# Reading a minibinder's interface with a four-helix bundle

The surface this binder covers takes in the target's N-terminal segment, a central aromatic patch and the exposed face of its last helix. The target is a four-helix bundle protein from a Candidatus Saccharibacteria bacterium, and the binder is an 87-residue miniprotein. All structures and effects here come from computed predictions rather than measurements.

Target sequence: MTHKKINRFEDMTVWQDSQELAVSIYNVTKSFPKDELYSLTNQIRRSASSVSANIAEGFGRGTNKDKSHFYRIALGSLFETKNFIYLCSRLGYTDDITTDKTVKDIDGIHKQITAILRYFDNES

Starting binder: SDDDAAIKEFLARLERIKQEGMTKESIKALIAFARDHMNLAQLQKVYNKYFVDNDDELSEAEEDLAAMLAGLTVERAQEEARERRRQ

The predicted pose of the binder on its target:
Amino acid sequence: MTHKKINRFEDMTVWQDSQELAVSIYNVTKSFPKDELYSLTNQIRRSASSVSANIAEGFGRGTNKDKSHFYRIALGSLFETKNFIYLCSRLGYTDDITTDKTVKDIDGIHKQITAILRYFDNES
Amino acid sequence: SDDDAAIKEFLARLERIKQEGMTKESIKALIAFARDHMNLAQLQKVYNKYFVDNDDELSEAEEDLAAMLAGLTVERAQEEARERRRQ
């Protein structure tokens, strides 16, 4: 008998892409000056990891309104991450290739969250 | 395979309604096909290919379709989680 696959929040591409963003940010920030550890490095890692965390939280909520609340928090964290990656670029901590790839990944997640929020808003 | 067939049929239907002019009725019919014939992985593949990986500006109708597909993926995942808890 073939094992039946049970869908979970980790099967959603919006979560998968957000988790990969957080991994990328952790890797990129390893090379940042040590005096940023409790400043910029801490801030961008926190905002990046909050995206997938809030998507997972929304998945566990029982109503579309509760889900929408957490997807909006995820969207806010995504924009905060975008703000910080541009700052990293302006400070010379990230090169153009890294910055552009990170922004492209963020924009893809943005499209996915926005479509979900539009759906929940239309359902209310 | 069946996966390929359902995705191809969805994309063919989408292309037809784009050429004929997308209406609320044609979008609902396309979503009904997706609900009846496509699993979560297939839904996410067409959504990503058409909307996420596409740099073209979307019309209002296309944004509505994208929203309904995204919502269907969330509801599909939630529905199966609920059934598992009942067992």
């Amino acid at each position: 008998m073939t094992h039946k696959k049970i869908n979970r929040f980790e099967d959603m591409t919006v979560w998968q892409d957000s988790q990969e963003l957080a991994v990328s940010i952790y890797n990129v920030t390893k090379s940042f000056p040590k005096d940023e550890l409790y400043s910029l490095t801490n801030q961008i890692r926190r905002s990046a990891s909050s995206v997938s965390a809030n998507i997972a939280e929304g998945f566990g909520r029982g109503t579309n309104k509760d889900k929408s609340h957490f997807y909006r928090i995820a969207l806010g964290s995504l924009f905060e991450t975008k703000n910080f990656i541009y700052l990293c670029s302006r400070l010379g901590y990230t090169d153009d290739i890294t910055t552009d790839k990170t922004v492209k990944d963020i924009d893809g997640i943005h499209k996915q969250i926005t479509a979900i929020l539009r759906y929940f808003d239309n359902e209310s | 395979s069946d996966d390929d067939a359902a995705i191809k049929e969805f994309l063919a239907r989408l292309e037809r309604i784009k050429q004929e002019g997308m209406t609320k009725e044609s979008i609902k019919a396309l979503i009904a096909f997706a609900r009846d014939h496509m699993n979560l992985a297939q839904l996410q593949k067409v959504y990503n290919k058409y909307f996420v990986d596409n740099d073209d500006e979307l019309s209002e109708a296309e944004e509505d379709l994208a929203a309904m597909l995204a919502g269907l993926t969330v509801e599909r995942a939630q529905e199966e989680a609920r059934e598992r808890r009942r067992q």

The binder makes contact mainly through its helices 3 and 4. Each design adds two mutations to the parent sequence, meaning the best binder so far, and is compared with it. Target residues are labelled as such, and all others are the binder's.

## Helix 4 and the aromatic patch

Suppose Phe51→Tyr and Arg84→Trp are swapped in. Would that be an upgrade for binding?

Result: No, the prediction is more of a wash, and the parent stays. In helix 3, Tyr51 rests against target Lys111, which Phe51 only grazes. Trp84 removes a positive charge near target Arg8 but gives up contact with target Ile6. Val52's backbone hydrogen bond to target Lys111 and Glu63's salt bridge to target Arg118 also disappear, so gains and losses may cancel.

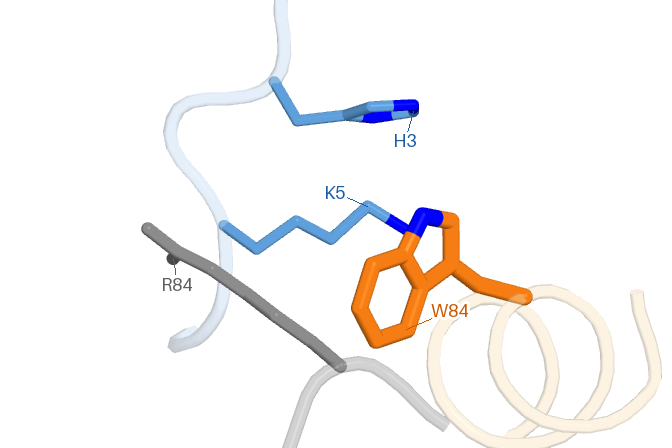
Arg84→Trp near target His3 and Lys5, with the old binder overlaid on the new pose (old side chain gray, new orange, target blue). Dashes in these pictures mark polar contacts in a single prediction; some don't hold up in repeat predictions, and the text doesn't count them.

Following Val74→Leu and Arg85→Glu, how does the binder compare with the parent sequence?

Result: It is predicted to bind better and becomes the parent. Val74, in helix 4, touches target Ile116 and Phe120, while the longer leucine reaches target Met12, Phe59 and Phe120. Fuller coverage of this hydrophobic patch is a plausible cause. Position 85 has no lasting target contact, though its charge reversal could contribute.

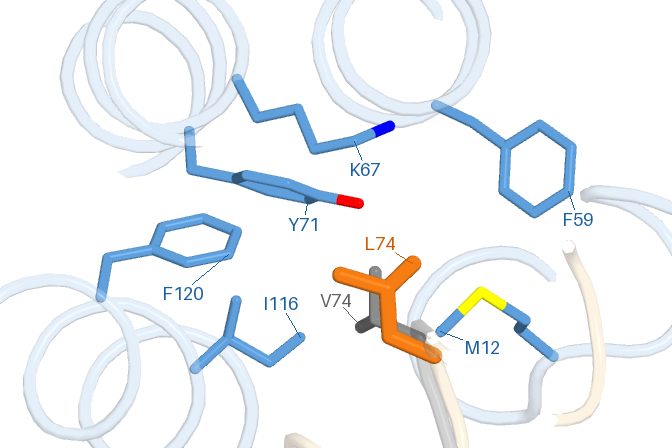
Val74→Leu among target Met12, Phe59, Ile116 and Phe120.

After Leu74→Phe and Glu75→Asp, does the binder attach better than before?

Result: No, it is expected to attach less well. Phe74 keeps leucine's partners and adds target Lys67 and Tyr71, while Asp75 retains the hydrogen bond to target Tyr119 and also leans on it. Yet Glu63 stops packing against target Arg118. The rigid ring may shift helix 4, so more contacts need not mean a better fit.

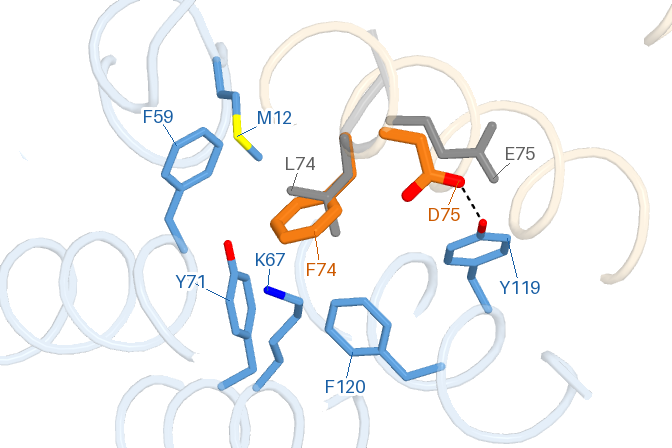
Leu74→Phe and Glu75→Asp with target Met12, Phe59, Tyr71, Tyr119 and Phe120.

What effect do Glu60→Arg and Leu74→Phe have on affinity?

Result: Predicted affinity decreases. Arg60 replaces a salt bridge to target Arg118 with a pairing of like charges. Phe74 again reaches further, and Glu63 again loses its packing, although Glu75 now rests on target Tyr119. Both Phe74 designs fall behind, which casts suspicion on the ring without isolating it.

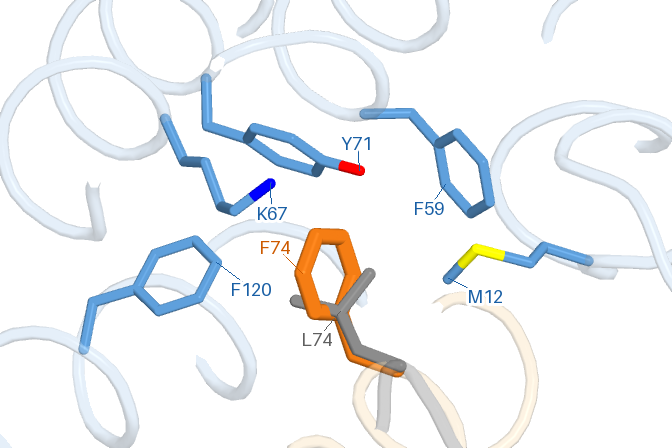
Leu74→Phe beside target Met12, Phe59, Lys67, Tyr71 and Phe120.

## The target's last helix and N-terminal loop

What are Asp64→Glu and Ala70→Gly likely to do to binding?

Result: Likely diminish it greatly, and the model cannot place the binder reliably. In the parent, Asp64 pairs with target Arg118, and Ala70 sits against target Ala115 and Ile116. Glutamate keeps the charge but changes its reach, while glycine removes a methyl group and tends to loosen helices. Either could be responsible.

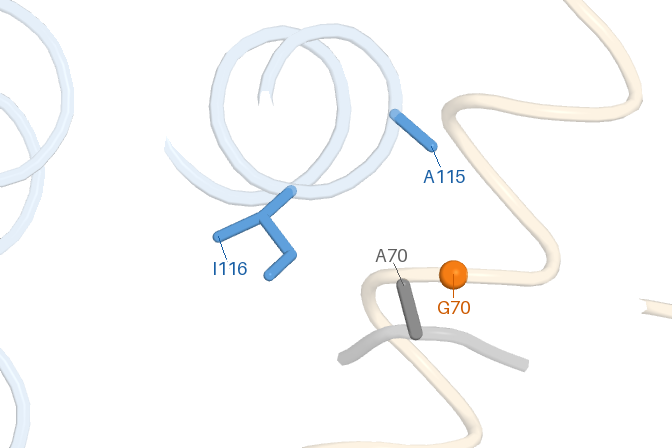
Ala70→Gly opposite target Ala115 and Ile116.

Would swapping in Glu60→Tyr and Glu63→Tyr be an upgrade?

Result: No, a large predicted downgrade, with no dependable bound structure. Both glutamates lie on helix 4 and engage target Arg118, Glu60 through a salt bridge and Glu63 through packing. Two bulky, neutral rings presumably dismantle much of the acidic cluster around that arginine.

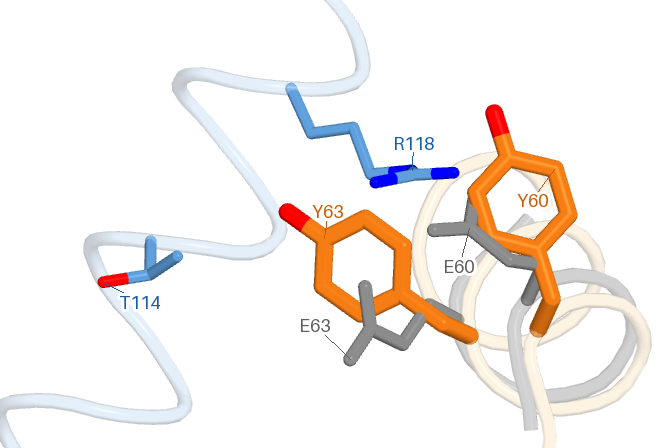
Glu60→Tyr and Glu63→Tyr overlaid on the parent's pose near target Thr114 and Arg118.

Following Leu40→Gly and Arg76→Glu, how does the binder compare with its parent?

Result: It is predicted to bind far worse, and its position becomes uncertain. Leu40 in helix 3 lies against target Asn7, which Arg76 in helix 4 just brushes. Glycine strips away that packing and may destabilize the helix, while glutamate brings negative charge toward the region of target Asp11. Their effects cannot be separated.

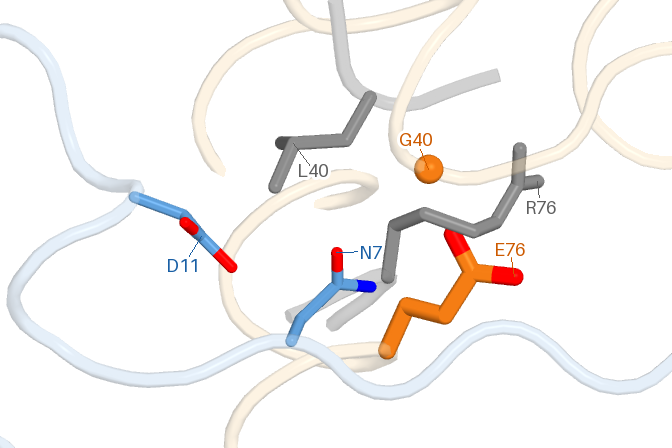
Leu40→Gly and Arg76→Glu near target Asn7 and Asp11.

Does the binder attach better after Asn54→Trp and Ala67→Leu?

Result: No, it is expected to attach much less well, and no trustworthy complex emerges. Asn54, in the loop between helices 3 and 4, makes a backbone hydrogen bond with target Lys111. Ala67 nestles against target Arg118 and Tyr119. Leucine may be too large there, or tryptophan may distort the loop.

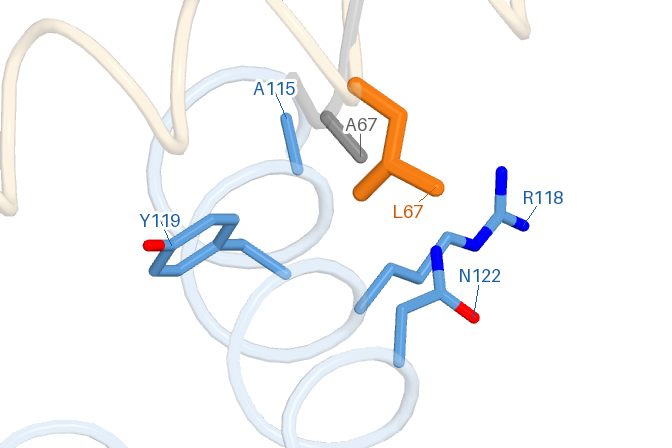
Ala67→Leu facing target Ala115, Arg118, Tyr119 and Asn122.

## Helix 3 and the region around target Phe59

How do Phe51→Trp and Gln78→Trp affect affinity?

Result: Predicted affinity falls sharply, leaving the binding arrangement unresolved. Phe51 only skims target Lys111, whereas Gln78 in helix 4 rests on target Phe59 and hydrogen-bonds to its backbone. Tryptophan at 78 may disrupt that close polar fit, though crowding at 51 is also possible.

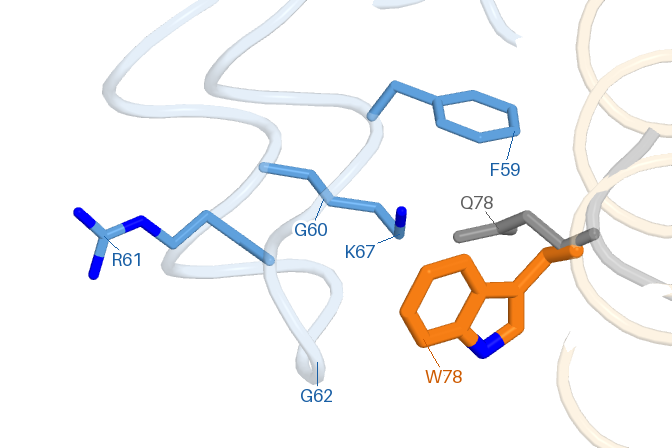
Gln78→Trp beside target Phe59, Arg61 and Lys67.

What are Val52→Phe and Glu80→Asn likely to do?

Result: Likely nothing, according to the model, so the parent stays. Phe52 lies against target Lys111 and Gln112, giving up valine's contact with target Gly108 and its backbone hydrogen bond to target Lys111. Asn80 trades a salt bridge with target Lys4 for a faint touch on target Arg8, and Glu75 loses its hydrogen bond to target Tyr119. These interactions seem replaceable.

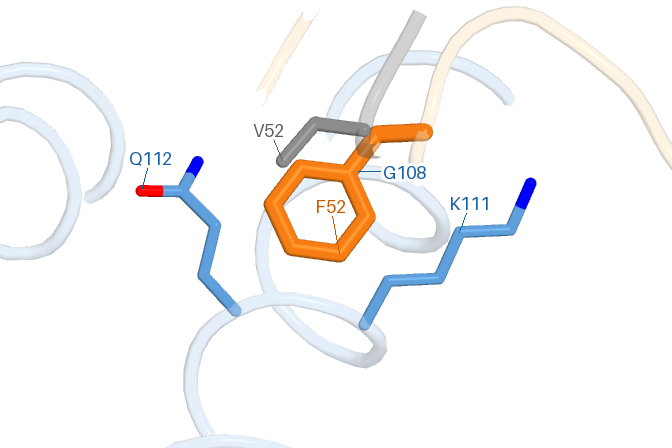
Val52→Phe with target Gly108, Lys111 and Gln112.

Suppose the binder takes on Gln44→Glu and Arg76→Ala. Is that an upgrade?

Result: No, a severe predicted downgrade, without a credible docked structure. Gln44 in helix 3 hydrogen-bonds to the backbone of target Asp11 and Thr13 and packs against target Met12 and Thr13. Glutamate lacks its amide donor and adds negative charge near an aspartate. However, both designs that replace Arg76 fare very poorly, so its light contact with target Asn7 may understate its role.

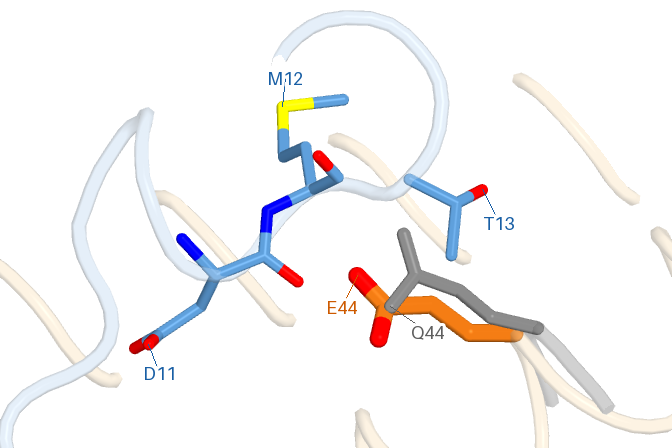
Gln44→Glu overlaid on the parent's pose at target Asp11, Met12 and Thr13.

Following Asn48→Thr and Gln78→Glu, how does binding compare with the parent's?

Result: It is predicted to be better, and both mutations carry forward. Glu78 gives up the hydrogen bond to target Phe59's backbone, but still packs on that residue and gains a salt bridge to target Lys67. Here the added acid finds a positive partner, which probably helps. In helix 3, Asn48 grazes target Thr13 and Gln112, and Thr48 grazes only the former.

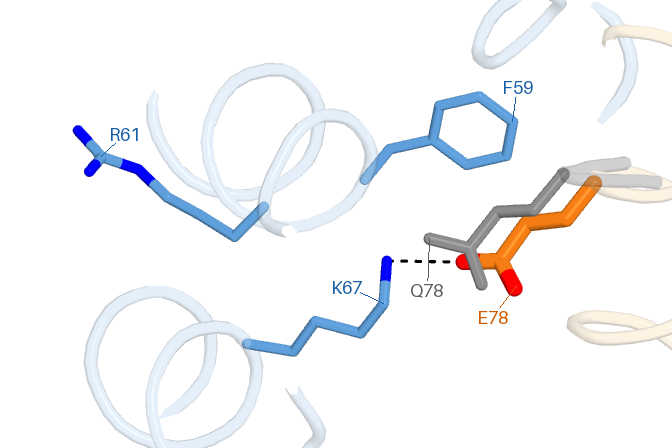
Gln78→Glu with target Phe59, Arg61 and Lys67.

After Met22→Leu and Tyr47→Met, does the binder attach better?

Result: Yes, it is expected to attach better, making this the new parent. Tyr47 in helix 3 hydrogen-bonds to the backbone of target Lys111 and packs against target Gln112 and Ala115, while Met47 merely brushes the last of these. Loop position 22 has no stable target contact, and Leu74 loses touch with target Phe59. The contacts do not explain this gain.

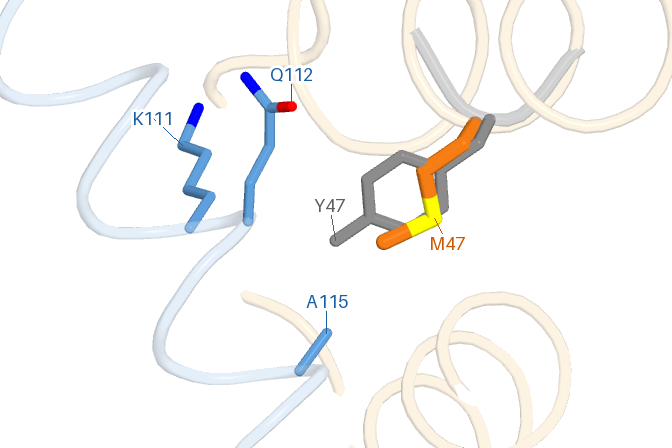
Tyr47→Met near target Lys111, Gln112 and Ala115.

## Helix 4 and its neighbouring loop

What effect do Asp55→Glu and Ala77→Leu have on affinity?

Result: There is no discernible effect on predicted affinity, so neither is kept. Loop position 55 shifts a glancing contact from target Lys111 to target Lys104. Leu77 adds target Met12 to alanine's contact with target Phe59, and Leu74 picks up target Tyr119. There appears to be room here, but little reward for filling it.

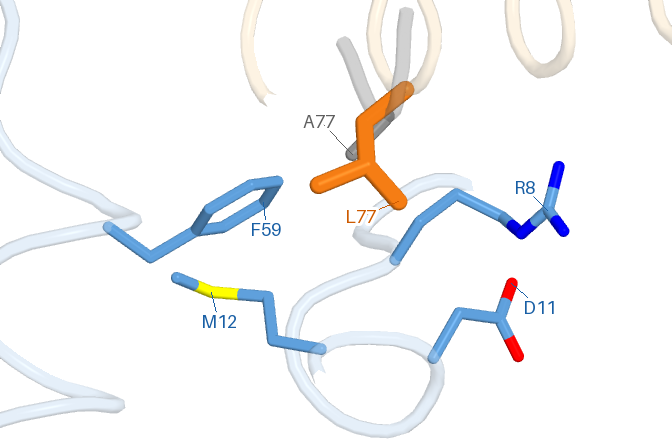
Ala77→Leu among target Arg8, Asp11, Met12 and Phe59.

What are Ala67→Val and Glu85→Gln likely to do to binding?

Result: Likely diminish it, the model suggests. Val67 touches the same target residues as alanine, Arg118 and Tyr119, but Glu60 loses its salt bridge and Glu63 its packing with that arginine. The branched side chain may wedge the helices apart. Position 85 still makes no sustained contact.

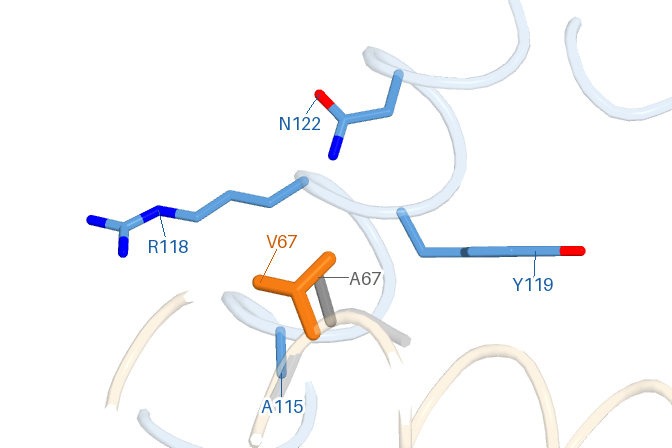
Ala67→Val against target Ala115, Arg118, Tyr119 and Asn122.

Would swapping in Thr73→Ile and Glu80→Val be an upgrade?

Result: Yes, a predicted upgrade, and it becomes the parent. Glu80 now sits near the like-charged target Asp11, whereas Val80 packs against target Ile6. The earlier Asn80 design also removes the charge without a net gain, so nonpolar packing may be what counts. Position 73 has no steady contact before or after, though it could act indirectly.

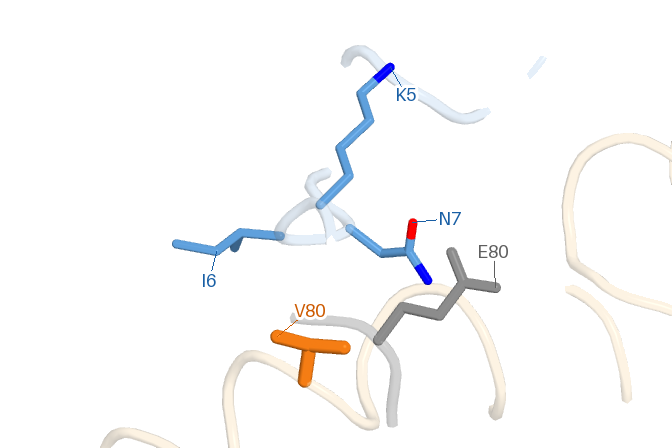
Glu80→Val next to target Lys5, Ile6 and Asn7.

Following Asp3→Glu and Ala67→Gly, how does the binder compare with the parent sequence?

Result: It is predicted to bind comparably, and the parent stays. Position 3 makes no lasting contact. Gly67 only skims target Ala115, Arg118 and Tyr119, while Glu63 exchanges its salt bridge to target Arg118 for a backbone hydrogen bond. Alongside the valine and leucine designs, this suggests that position 67 tolerates shrinking better than growing.

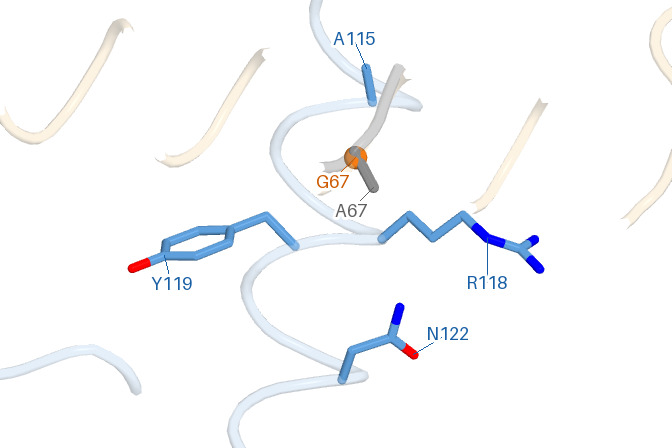
Ala67→Gly facing target Ala115, Arg118, Tyr119 and Asn122.

## The whole interface

The best design carries Met22→Leu, Tyr47→Met, Asn48→Thr, Thr73→Ile, Val74→Leu, Gln78→Glu, Glu80→Val and Arg85→Glu. It is predicted to bind far better than the starting binder, with a confidently modelled interface.

Final binder: SDDDAAIKEFLARLERIKQEGLTKESIKALIAFARDHMNLAQLQKVMTKYFVDNDDELSEAEEDLAAMLAGLILERAEEVARERERQ

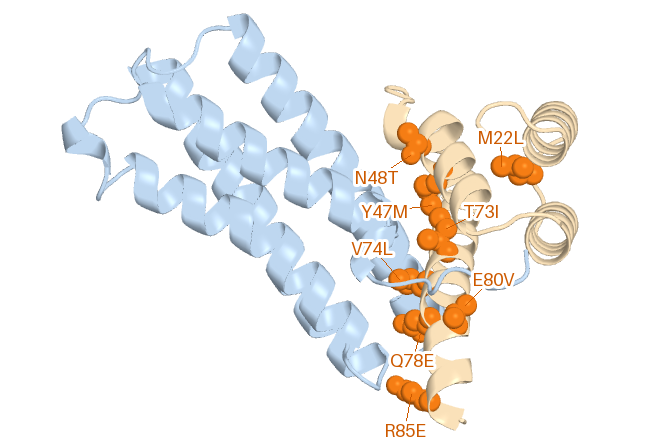
The final complex, with the target pale blue, the binder pale orange and mutated side chains as orange spheres.

The predictions favor a helix 4 with matched charges and modest nonpolar side chains. Acids at 60, 63 and 64 surround target Arg118, and Glu78 pairs with target Lys67. Alanines at 67 and 70 lie close against the target's last helix. Leucine suits position 74, where it finally rests on target Ile116 and Phe120, and valine suits 80, against target Ile6.

At the target's N-terminal segment, the predictions favor keeping Gln44 for its hydrogen bonds, with Leu40 and Arg76 beside target Asn7. Val52 and Asn54 hold target Lys111 through backbone hydrogen bonds, although 52 also tolerates phenylalanine.

Because the mutations come in pairs, each warning is an inference. The predictions argue against anything larger than alanine at 67, phenylalanine at 74, tryptophan at 78, glycine at 40 or 70, an acid at 44, and replacing the acids that face target Arg118.